Client: The site that interests me features a tryptophan on a strand of my target, a DUF1064 domain-containing protein from Pseudomonadota. The binder is a nanobody, numbered sequentially along its chain.

Target: MAGFSRNSVEGKAASGRLALGRLKTGERNKTEQQYEAMLEDMRIAGDVLWYRFEGVKLRLADNTFYTPDFAVMLATGLMEMHEVKGFWQDDARVKIKVAAELYPFRFIAAVPRKKKDGGGWHVEVFE

Starting nanobody: EVQLVESGGGVVQPGGSLRLSCVASRIDVKHNWIAWYRQTPGNQRDWLATIRNARLLAYADSVKGRFTVSRDNAKNTVYLQMNSLRPEDTALYYCRDDDLGYWGQGTLVTVSS

Backbone model:
């Protein structure tokens, strides 16, 4: 049974799944859960080899870090970092832009599309 | 080696529609970010639309609402449906694999009365 508060679930017991992401894993909000469902569909279909919620932490400068919402490995072997937003905030784009300059990954920001516009996600790609 | 071949260009009246096709070989379009660009003489190539899948896509403001990108994985093909065409849409249209950096050779669209 998965713990609800990852950091509080165990008292003293170490466990396998908990050790991988429990120390810094936040809970997914509803928008992130919807995005993850799409990533899982892509993984089952073979379009994505692997993904992990908050799976990498990127150093941007001394004592300055950025943890994208999802680390995603494409079937081609390329790595992407996906940031899922309910709406755009200009300050969030600064960290993404800095990360895109420092790391050889594709950085994606995704914002939900309205149902009347076809649903899914509008993306911005940072290179 | 990877090849992208565009087709479907032609001459059309203002207000008309065209559907462009980009057929890929030696890659599966379903695994990659595929984008459409266009170019007029003397200018840089302008980005128009990008597709990763039906739920992950983007459009330039200049074409939003008029152009639709889609794909057919079984045919390894990405499409650009262009509606409500205007004379300023006259250009050479290219598809590009944005993961690998390969370009097609382009297909010409002319919108004139």
């Amino acid at each position: 049974m998965a713990g609800f508060s990852r950091n509080s679930v165990e008292g003293k017991a170490a466990s396998g799944r908990l050790a991988l992401g429990r120390l810094k894993t936040g809970e997914r909000n509803k928008t992130e859960q919807q995005y993850e469902a799409m990533l899982e569909d892509m993984r089952i279909a073979g379009d994505v080899l692997w993904y992990r919620f908050e799976g990498v932490k990127l150093r941007l400068a001394d004592n300055t870090f950025y943890t994208p919402d999802f680390a995603v490995m494409l079937a081609t072997g390329l790595m992407e970092m996906h940031e899922v937003k309910g709406f755009w905030q200009d300050d969030a784009r600064v960290k993404i832009k800095v990360a895109a300059e420092l790391y050889p990954f594709r950085f994606i920001a995704a914002v939900p599309r309205k149902k009347k516009d076809g649903g899914g996600w509008h993306v911005e790609v940072f290179e | 080696e990877v090849q992208l071949v565009e087709s479907g260009g032609g001459v059309v009246q203002p207000g008309g529609s065209l559907r462009l096709s980009c057929v890929a070989s030696r890659i599966d379009v379903k695994h990659n970010w595929i984008a459409w660009y266009r170019q007029t003489p003397g200018n840089q190539r302008d980005w128009l639309a990008t597709i990763r899948n039906a739920r992950l896509l983007a459009y330039a403001d200049s074409v939003k609402g008029r152009f639709t990108v889609s794909r057919d994985n079984a045919k390894n093909t990405v499409y650009l449906q262009m509606n409500s065409l205007r004379p300023e849409d006259t250009a050479l249209y290219y598809c590009r694999d944005d993961d690998l950096g390969y370009w097609g050779q382009g297909t010409l669209v002319t919108v004139s009365s």

Consultant: That is the target's Trp121. The nanobody's CDR2 pairs backbone to backbone with it and Val123, while CDR1 and CDR3 reach toward the target's Arg106. All structures and binding effects here are computed, and only experiments could confirm them. Each candidate is compared with the baseline, the best design so far.

Client: What do p.Arg55Trp and p.Asp99Gln do together?

Consultant: Arg55 in CDR2 touches the target's Met38 and Gly120, bonds to Trp121's backbone and forms a salt bridge with Asp41. Asp99 in CDR3 pairs with the target's Arg106, near Leu78 and Glu80. Predicted affinity falls, with no reliable pose. Removing both salt bridges may be costly, but the mutations cannot be separated.

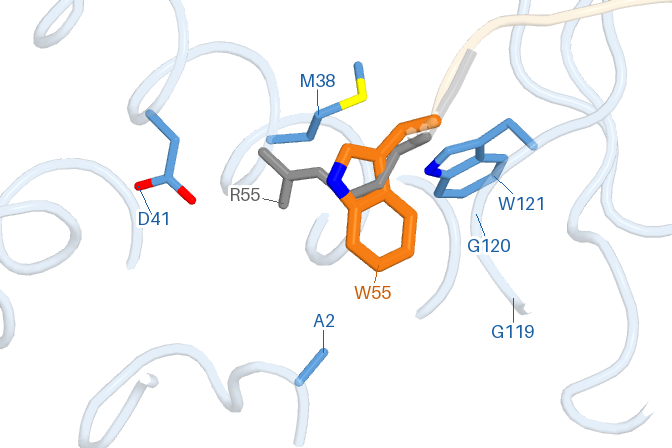
The p.Arg55Trp site with target Met38, Asp41 and Trp121; close-ups show old side chains gray, new ones orange and target residues blue. Here and below, any dashes link polar atoms that lie close in one sampled model; only those that persist from model to model count as bonds in the text.

Client: And p.Arg52Pro?

Consultant: This CDR2 arginine rests on the target's Met42 and hydrogen-bonds to Asp47's backbone. Predicted affinity falls, and the placement becomes uncertain. Proline lacks arginine's reach and may distort the loop.

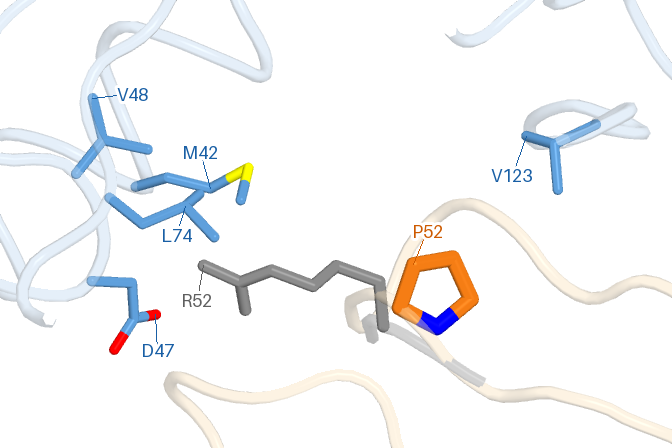
The p.Arg52Pro variant laid onto the earlier pose, with target Met42, Asp47 and Leu74.

Client: How does p.His31Ile fare?

Consultant: His31 in CDR1 lies against the target's Ala75. Predicted affinity rises, making this the baseline. Ile31 has no consistent target contact. The nanobody's Trp33 gains packing on Val125 and loses it on Glu80, while Arg52 gives up its Met42 packing and Asp47 bond. These shifts don't clearly explain the gain.

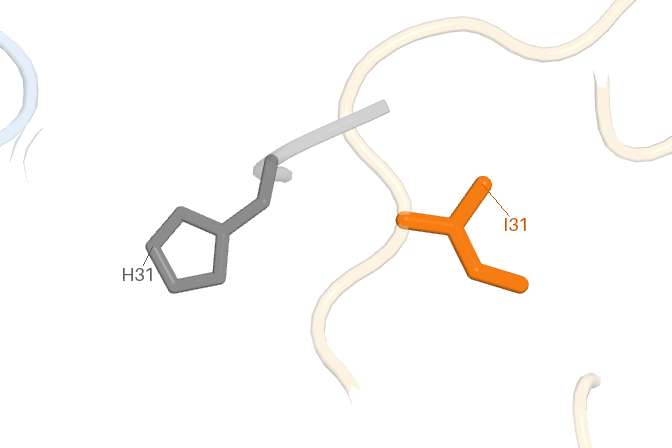
The p.His31Ile site, with the old binder laid onto the new pose and no target residue close enough to draw.

Client: What about p.Arg52Phe with p.Asn53Ser?

Consultant: Arg52 now only grazes the target's Met42, Asp47 and Leu74, and Asn53 brushes Met42. Predicted affinity falls sharply, without a dependable pose. Such light contacts don't account for that; one or both residues may support CDR2's shape.

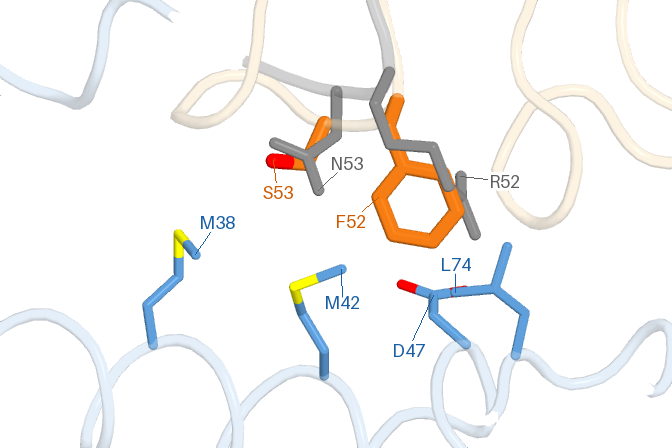
The p.Arg52Phe and p.Asn53Ser sites with target Met38, Met42, Asp47 and Leu74.

Client: Suppose the mutation is p.Leu56Pro.

Consultant: Leu56 in CDR2 nestles among the target's Tyr35, Met38, Met42, Trp121 and Val123. There is a large fall in predicted affinity, and no trustworthy pose. Proline probably fills this hydrophobic patch poorly and disturbs the adjoining strand pairing.

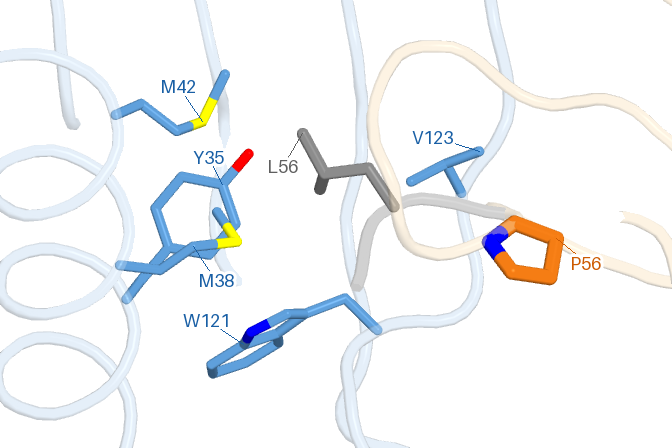
The p.Leu56Pro variant laid onto the earlier pose, with target Tyr35, Met38, Met42, Trp121 and Val123.

Client: And its neighbor, with p.Leu57Ala?

Consultant: Leu57 makes backbone hydrogen bonds with the target's Trp121 and Val123 and leans on Arg113. Predicted affinity falls steeply, leaving the pose unresolved. Alanine could make the same backbone bonds, so side-chain bulk or strand preference likely matters too.

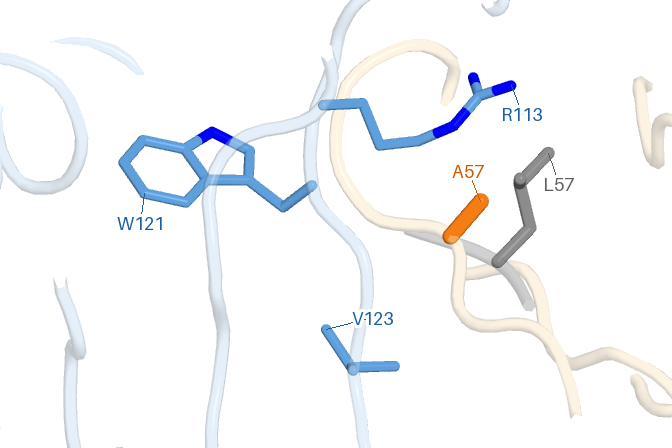
The p.Leu57Ala site with target Arg113, Trp121 and Val123.

Client: What happens with p.Tyr59His and p.Asp98Met?

Consultant: Tyr59 in CDR2 skims the target's Arg113 and His122; Asp98 in CDR3 has a backbone hydrogen bond to Arg106. Predicted affinity rises greatly, and both join the baseline. His59 just brushes His122. Met98 keeps the bond and packs against Val125 and Glu127, while the nanobody's Arg96 gains a salt bridge to Glu127. Replacing an acid with a hydrophobic chain there plausibly helps, though His59 may contribute.

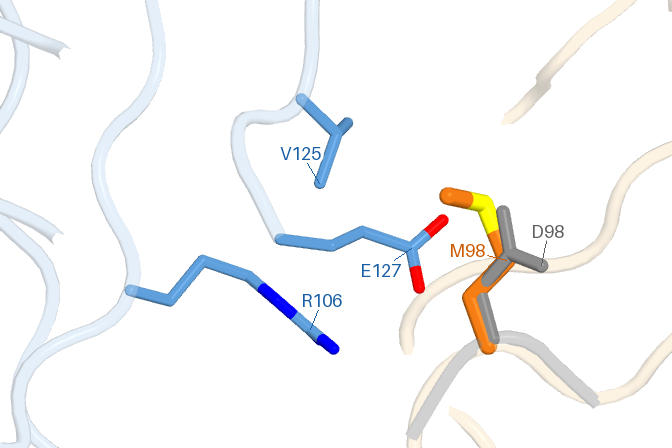
The p.Asp98Met site with target Arg106, Val125 and Glu127.

Client: How about p.Arg55Asn plus p.Leu57Tyr?

Consultant: Both old residues pair with the target's strand; Arg55 also contacts Met38 and Asp41, and Leu57 contacts Arg113. Predicted affinity holds about level, so the baseline stays. The pairing survives. Asn55 loses Met38 and Asp41, and the nanobody's Leu56 loses Met42, but Tyr57 adds hydrogen bonding to Arg113. Gains and losses may cancel.

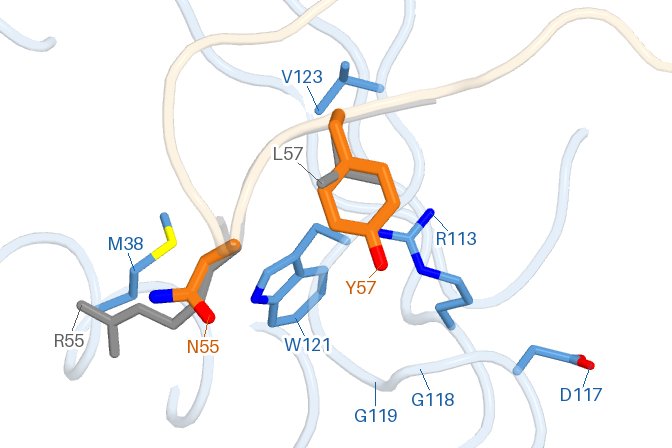
The p.Arg55Asn and p.Leu57Tyr sites with target Met38, Arg113, Trp121 and Val123.

Client: What does p.Arg52Leu do?

Consultant: Arg52 still sits at the fringe of the target's Met42, Asp47 and Leu74. Predicted affinity falls a long way. Leu52 only grazes Met42, and the nanobody's Asn32 leaves Leu74, though Trp33 regains packing on Glu80. Arginine's length or charge seems to matter more than its contacts suggest.

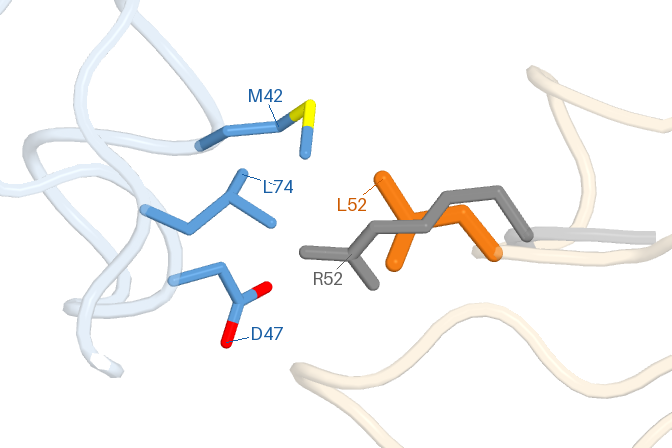
The p.Arg52Leu site with target Met42, Asp47 and Leu74.

Client: And p.Asn32Glu with p.Ala58Leu?

Consultant: Asn32 in CDR1 rests on the target's Leu74, and Ala58 in CDR2 on His122 and Val123. The pair brings a steep fall in predicted affinity and no credible pose. Leucine may crowd the paired strands, or glutamate may suit the hydrophobic Leu74 poorly.

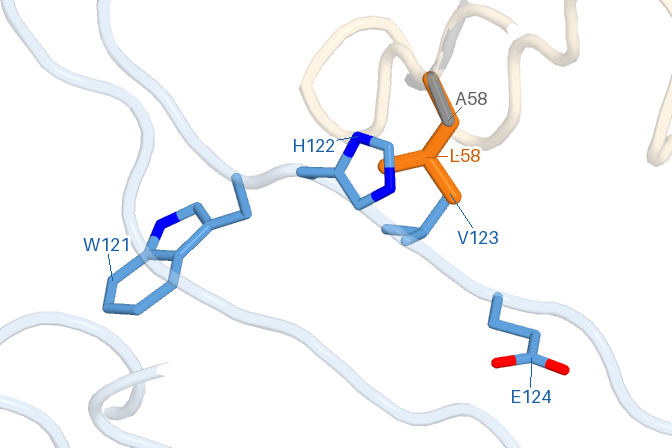
The p.Ala58Leu variant laid onto the earlier pose, with target His122 and Val123.

Client: What about p.Asn32Gly alone?

Consultant: That removes the side chain touching the target's Leu74. Predicted affinity falls heavily, and the binding mode is unclear. Asparagine may both supply packing and steady CDR1.

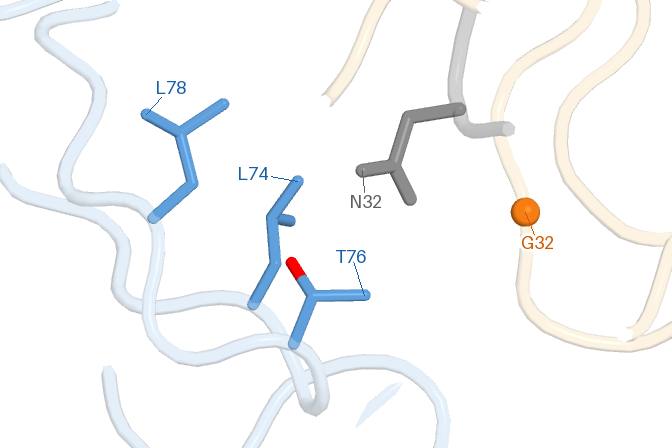
The p.Asn32Gly site with target Leu74, Thr76 and Leu78.

Client: How does p.Met98Glu compare?

Consultant: Met98 covers the target's Val125 and Glu127 and bonds through backbone to Arg106. Predicted affinity falls markedly. Glu98 keeps only that bond. The nanobody's Ile31 gains Thr76, but Arg96 loses Glu127, Trp33 loses Val125 and Asn32 loses Leu74. An acid is probably repelled by Glu127, which also fits the earlier aspartate.

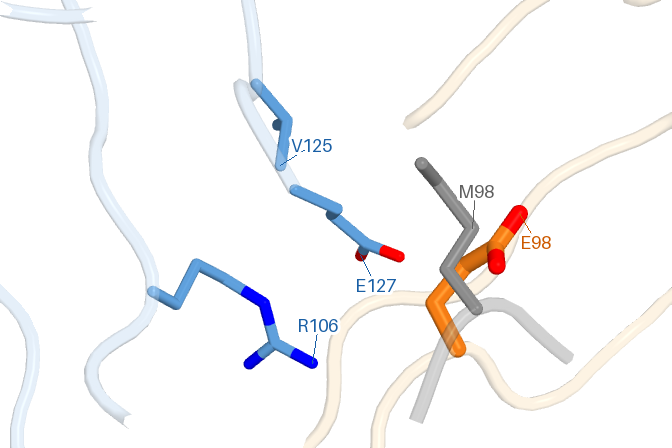
The p.Met98Glu site with target Arg106, Val125 and Glu127.

Client: What comes of p.Lys30Arg and p.Arg52Lys?

Consultant: Lys30 in CDR1 forms a salt bridge with the target's Asp47, which Arg52 lightly touches along with Met42 and Leu74. Predicted affinity falls sharply, with no settled pose. Both charges are preserved, so side-chain geometry presumably matters at one position or both.

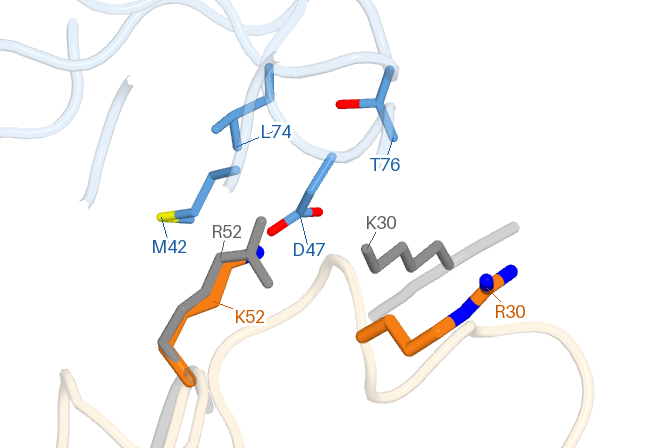
The p.Lys30Arg and p.Arg52Lys variant laid onto the earlier pose, with target Met42, Asp47 and Leu74.

Client: And p.Asn53Arg with p.Leu56Ile?

Consultant: Asn53 skims the target's Met42, while Leu56 fills the patch around Met38 and Trp121. Predicted affinity falls far, and the pose is doubtful. Isoleucine's branching near the backbone could fit badly, or arginine could be too bulky.

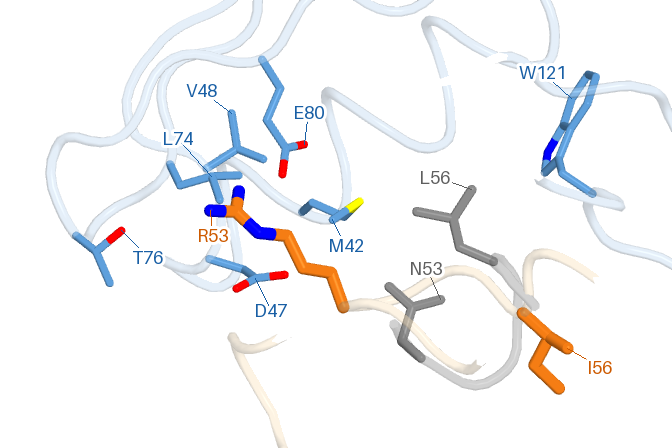
The p.Asn53Arg and p.Leu56Ile variant laid onto the earlier pose, with target Met42, Asp47 and Trp121.

Client: What about p.Thr50Asp and p.Leu57Arg?

Consultant: Thr50 in CDR2 brushes the target's Val125; Leu57 pairs with the strand and lies against Arg113. The fall in predicted affinity is large, with no convincing placement. Arg57 might repel Arg113, and Asp50 might bury a charge near Val125.

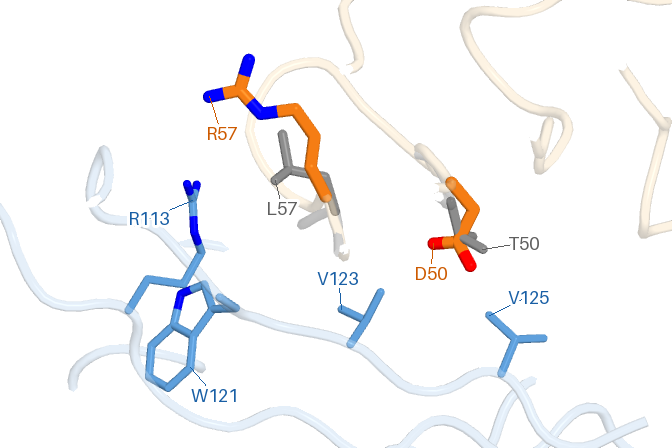
The p.Thr50Asp and p.Leu57Arg variant laid onto the earlier pose, with target Arg113, Val123 and Val125.

Client: Suppose p.Arg52Leu comes with p.Arg55Asp.

Consultant: Arg52 borders the target's Met42, Asp47 and Leu74; Arg55 contacts Met38, Asp41 and Trp121. Predicted affinity falls steeply, and no reliable pose emerges. Asp55 could repel Asp41, but Leu52 alone already gives a large predicted loss.

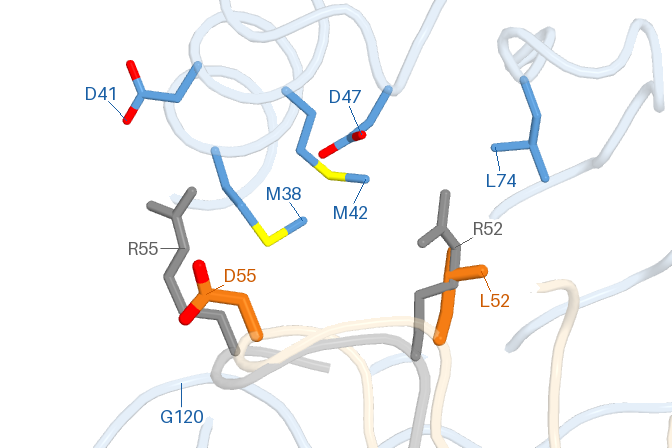
The p.Arg52Leu and p.Arg55Asp sites with target Met38, Asp41, Met42 and Asp47.

Client: How do p.Trp33Phe and p.Arg55His fare?

Consultant: Trp33 in CDR1 hydrogen-bonds to the target's Glu80 and lies across Arg106, Ile108, Val123 and Val125. Arg55 has its Met38, Asp41 and Trp121 contacts. Predicted affinity rises, and both enter the baseline. Phe33 keeps the packing without the hydrogen bond; His55 keeps Met38 and Trp121 without the salt bridge. The nanobody's Ile31 now reaches Asp47, Leu74 and Thr76, while Asn32 loses Leu74 and Leu56 loses Tyr35 and Met42. A smaller ring may let CDR1 settle closer, but neither mutation is isolated.

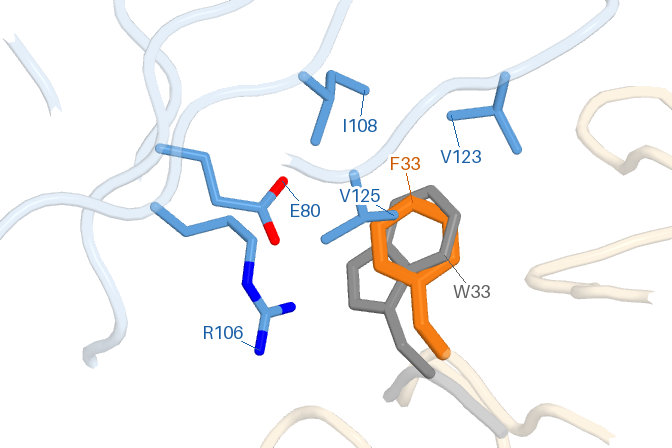
The p.Trp33Phe site with target Glu80, Arg106, Ile108, Val123 and Val125.

Client: And p.Lys30Arg with p.Ala58Gly?

Consultant: Lys30 pairs with the target's Asp47, and Ala58 sits against His122 and Val123. Predicted affinity falls sharply. The pose shifts, and neither new residue holds a steady contact. Ile31 loses Asp47 and Leu74, and framework Lys64 loses its salt bridge to the target's Asp117. Glycine may loosen the paired strand, though Arg30 could also be responsible.

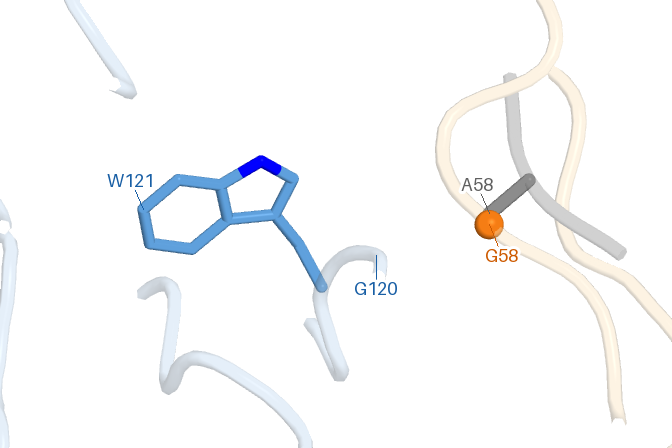
The p.Ala58Gly site with target Gly120 and Trp121, the old binder laid onto the new pose.

Client: Which design comes out best overall?

Consultant: The one carrying p.His31Ile, p.Trp33Phe, p.Arg55His, p.Tyr59His and p.Asp98Met. Its predicted affinity is far above the start's, and its modelled interface is confident.

Final nanobody: EVQLVESGGGVVQPGGSLRLSCVASRIDVKINFIAWYRQTPGNQRDWLATIRNAHLLAHADSVKGRFTVSRDNAKNTVYLQMNSLRPEDTALYYCRDMDLGYWGQGTLVTVSS

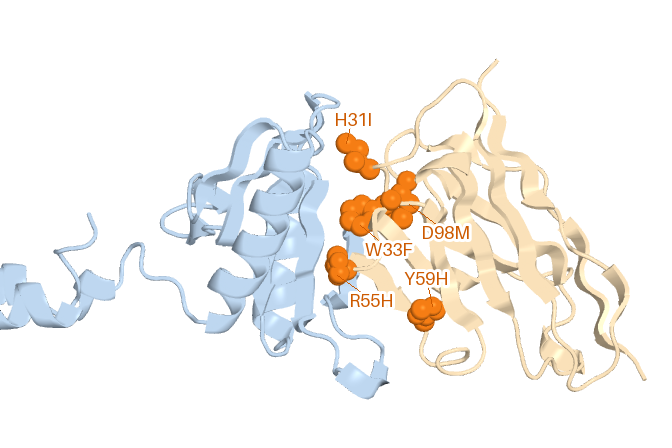
The final complex, target pale blue and binder pale orange, with side chains that differ from the start as orange spheres.

Client: So what does this target want from a binder?

Consultant: The predictions favor a CDR2 strand paired with the target's Trp121 and Val123, with leucine at 56 against Met38, a bulky uncharged residue at 57 beside Arg113, and alanine at 58. Position 55 can do without its salt bridge, at least in the histidine and asparagine combinations.

They also favor an aromatic ring at binder position 33 over the target's Ile108, Val123 and Val125, methionine at 98 beside it, and isoleucine and asparagine at 31 and 32. Around this core, the binder's Lys30, Lys64, Arg96 and Asp99 pair with the target's Asp47, Asp117, Glu127 and Arg106, respectively. Arg52, which pairs with the target's Glu80 in the final model, is best kept, since every candidate replacing it loses predicted affinity.

They argue against proline in CDR2 at 52 or 56, trimming the side chain at 32 or 57, and an acid at 98.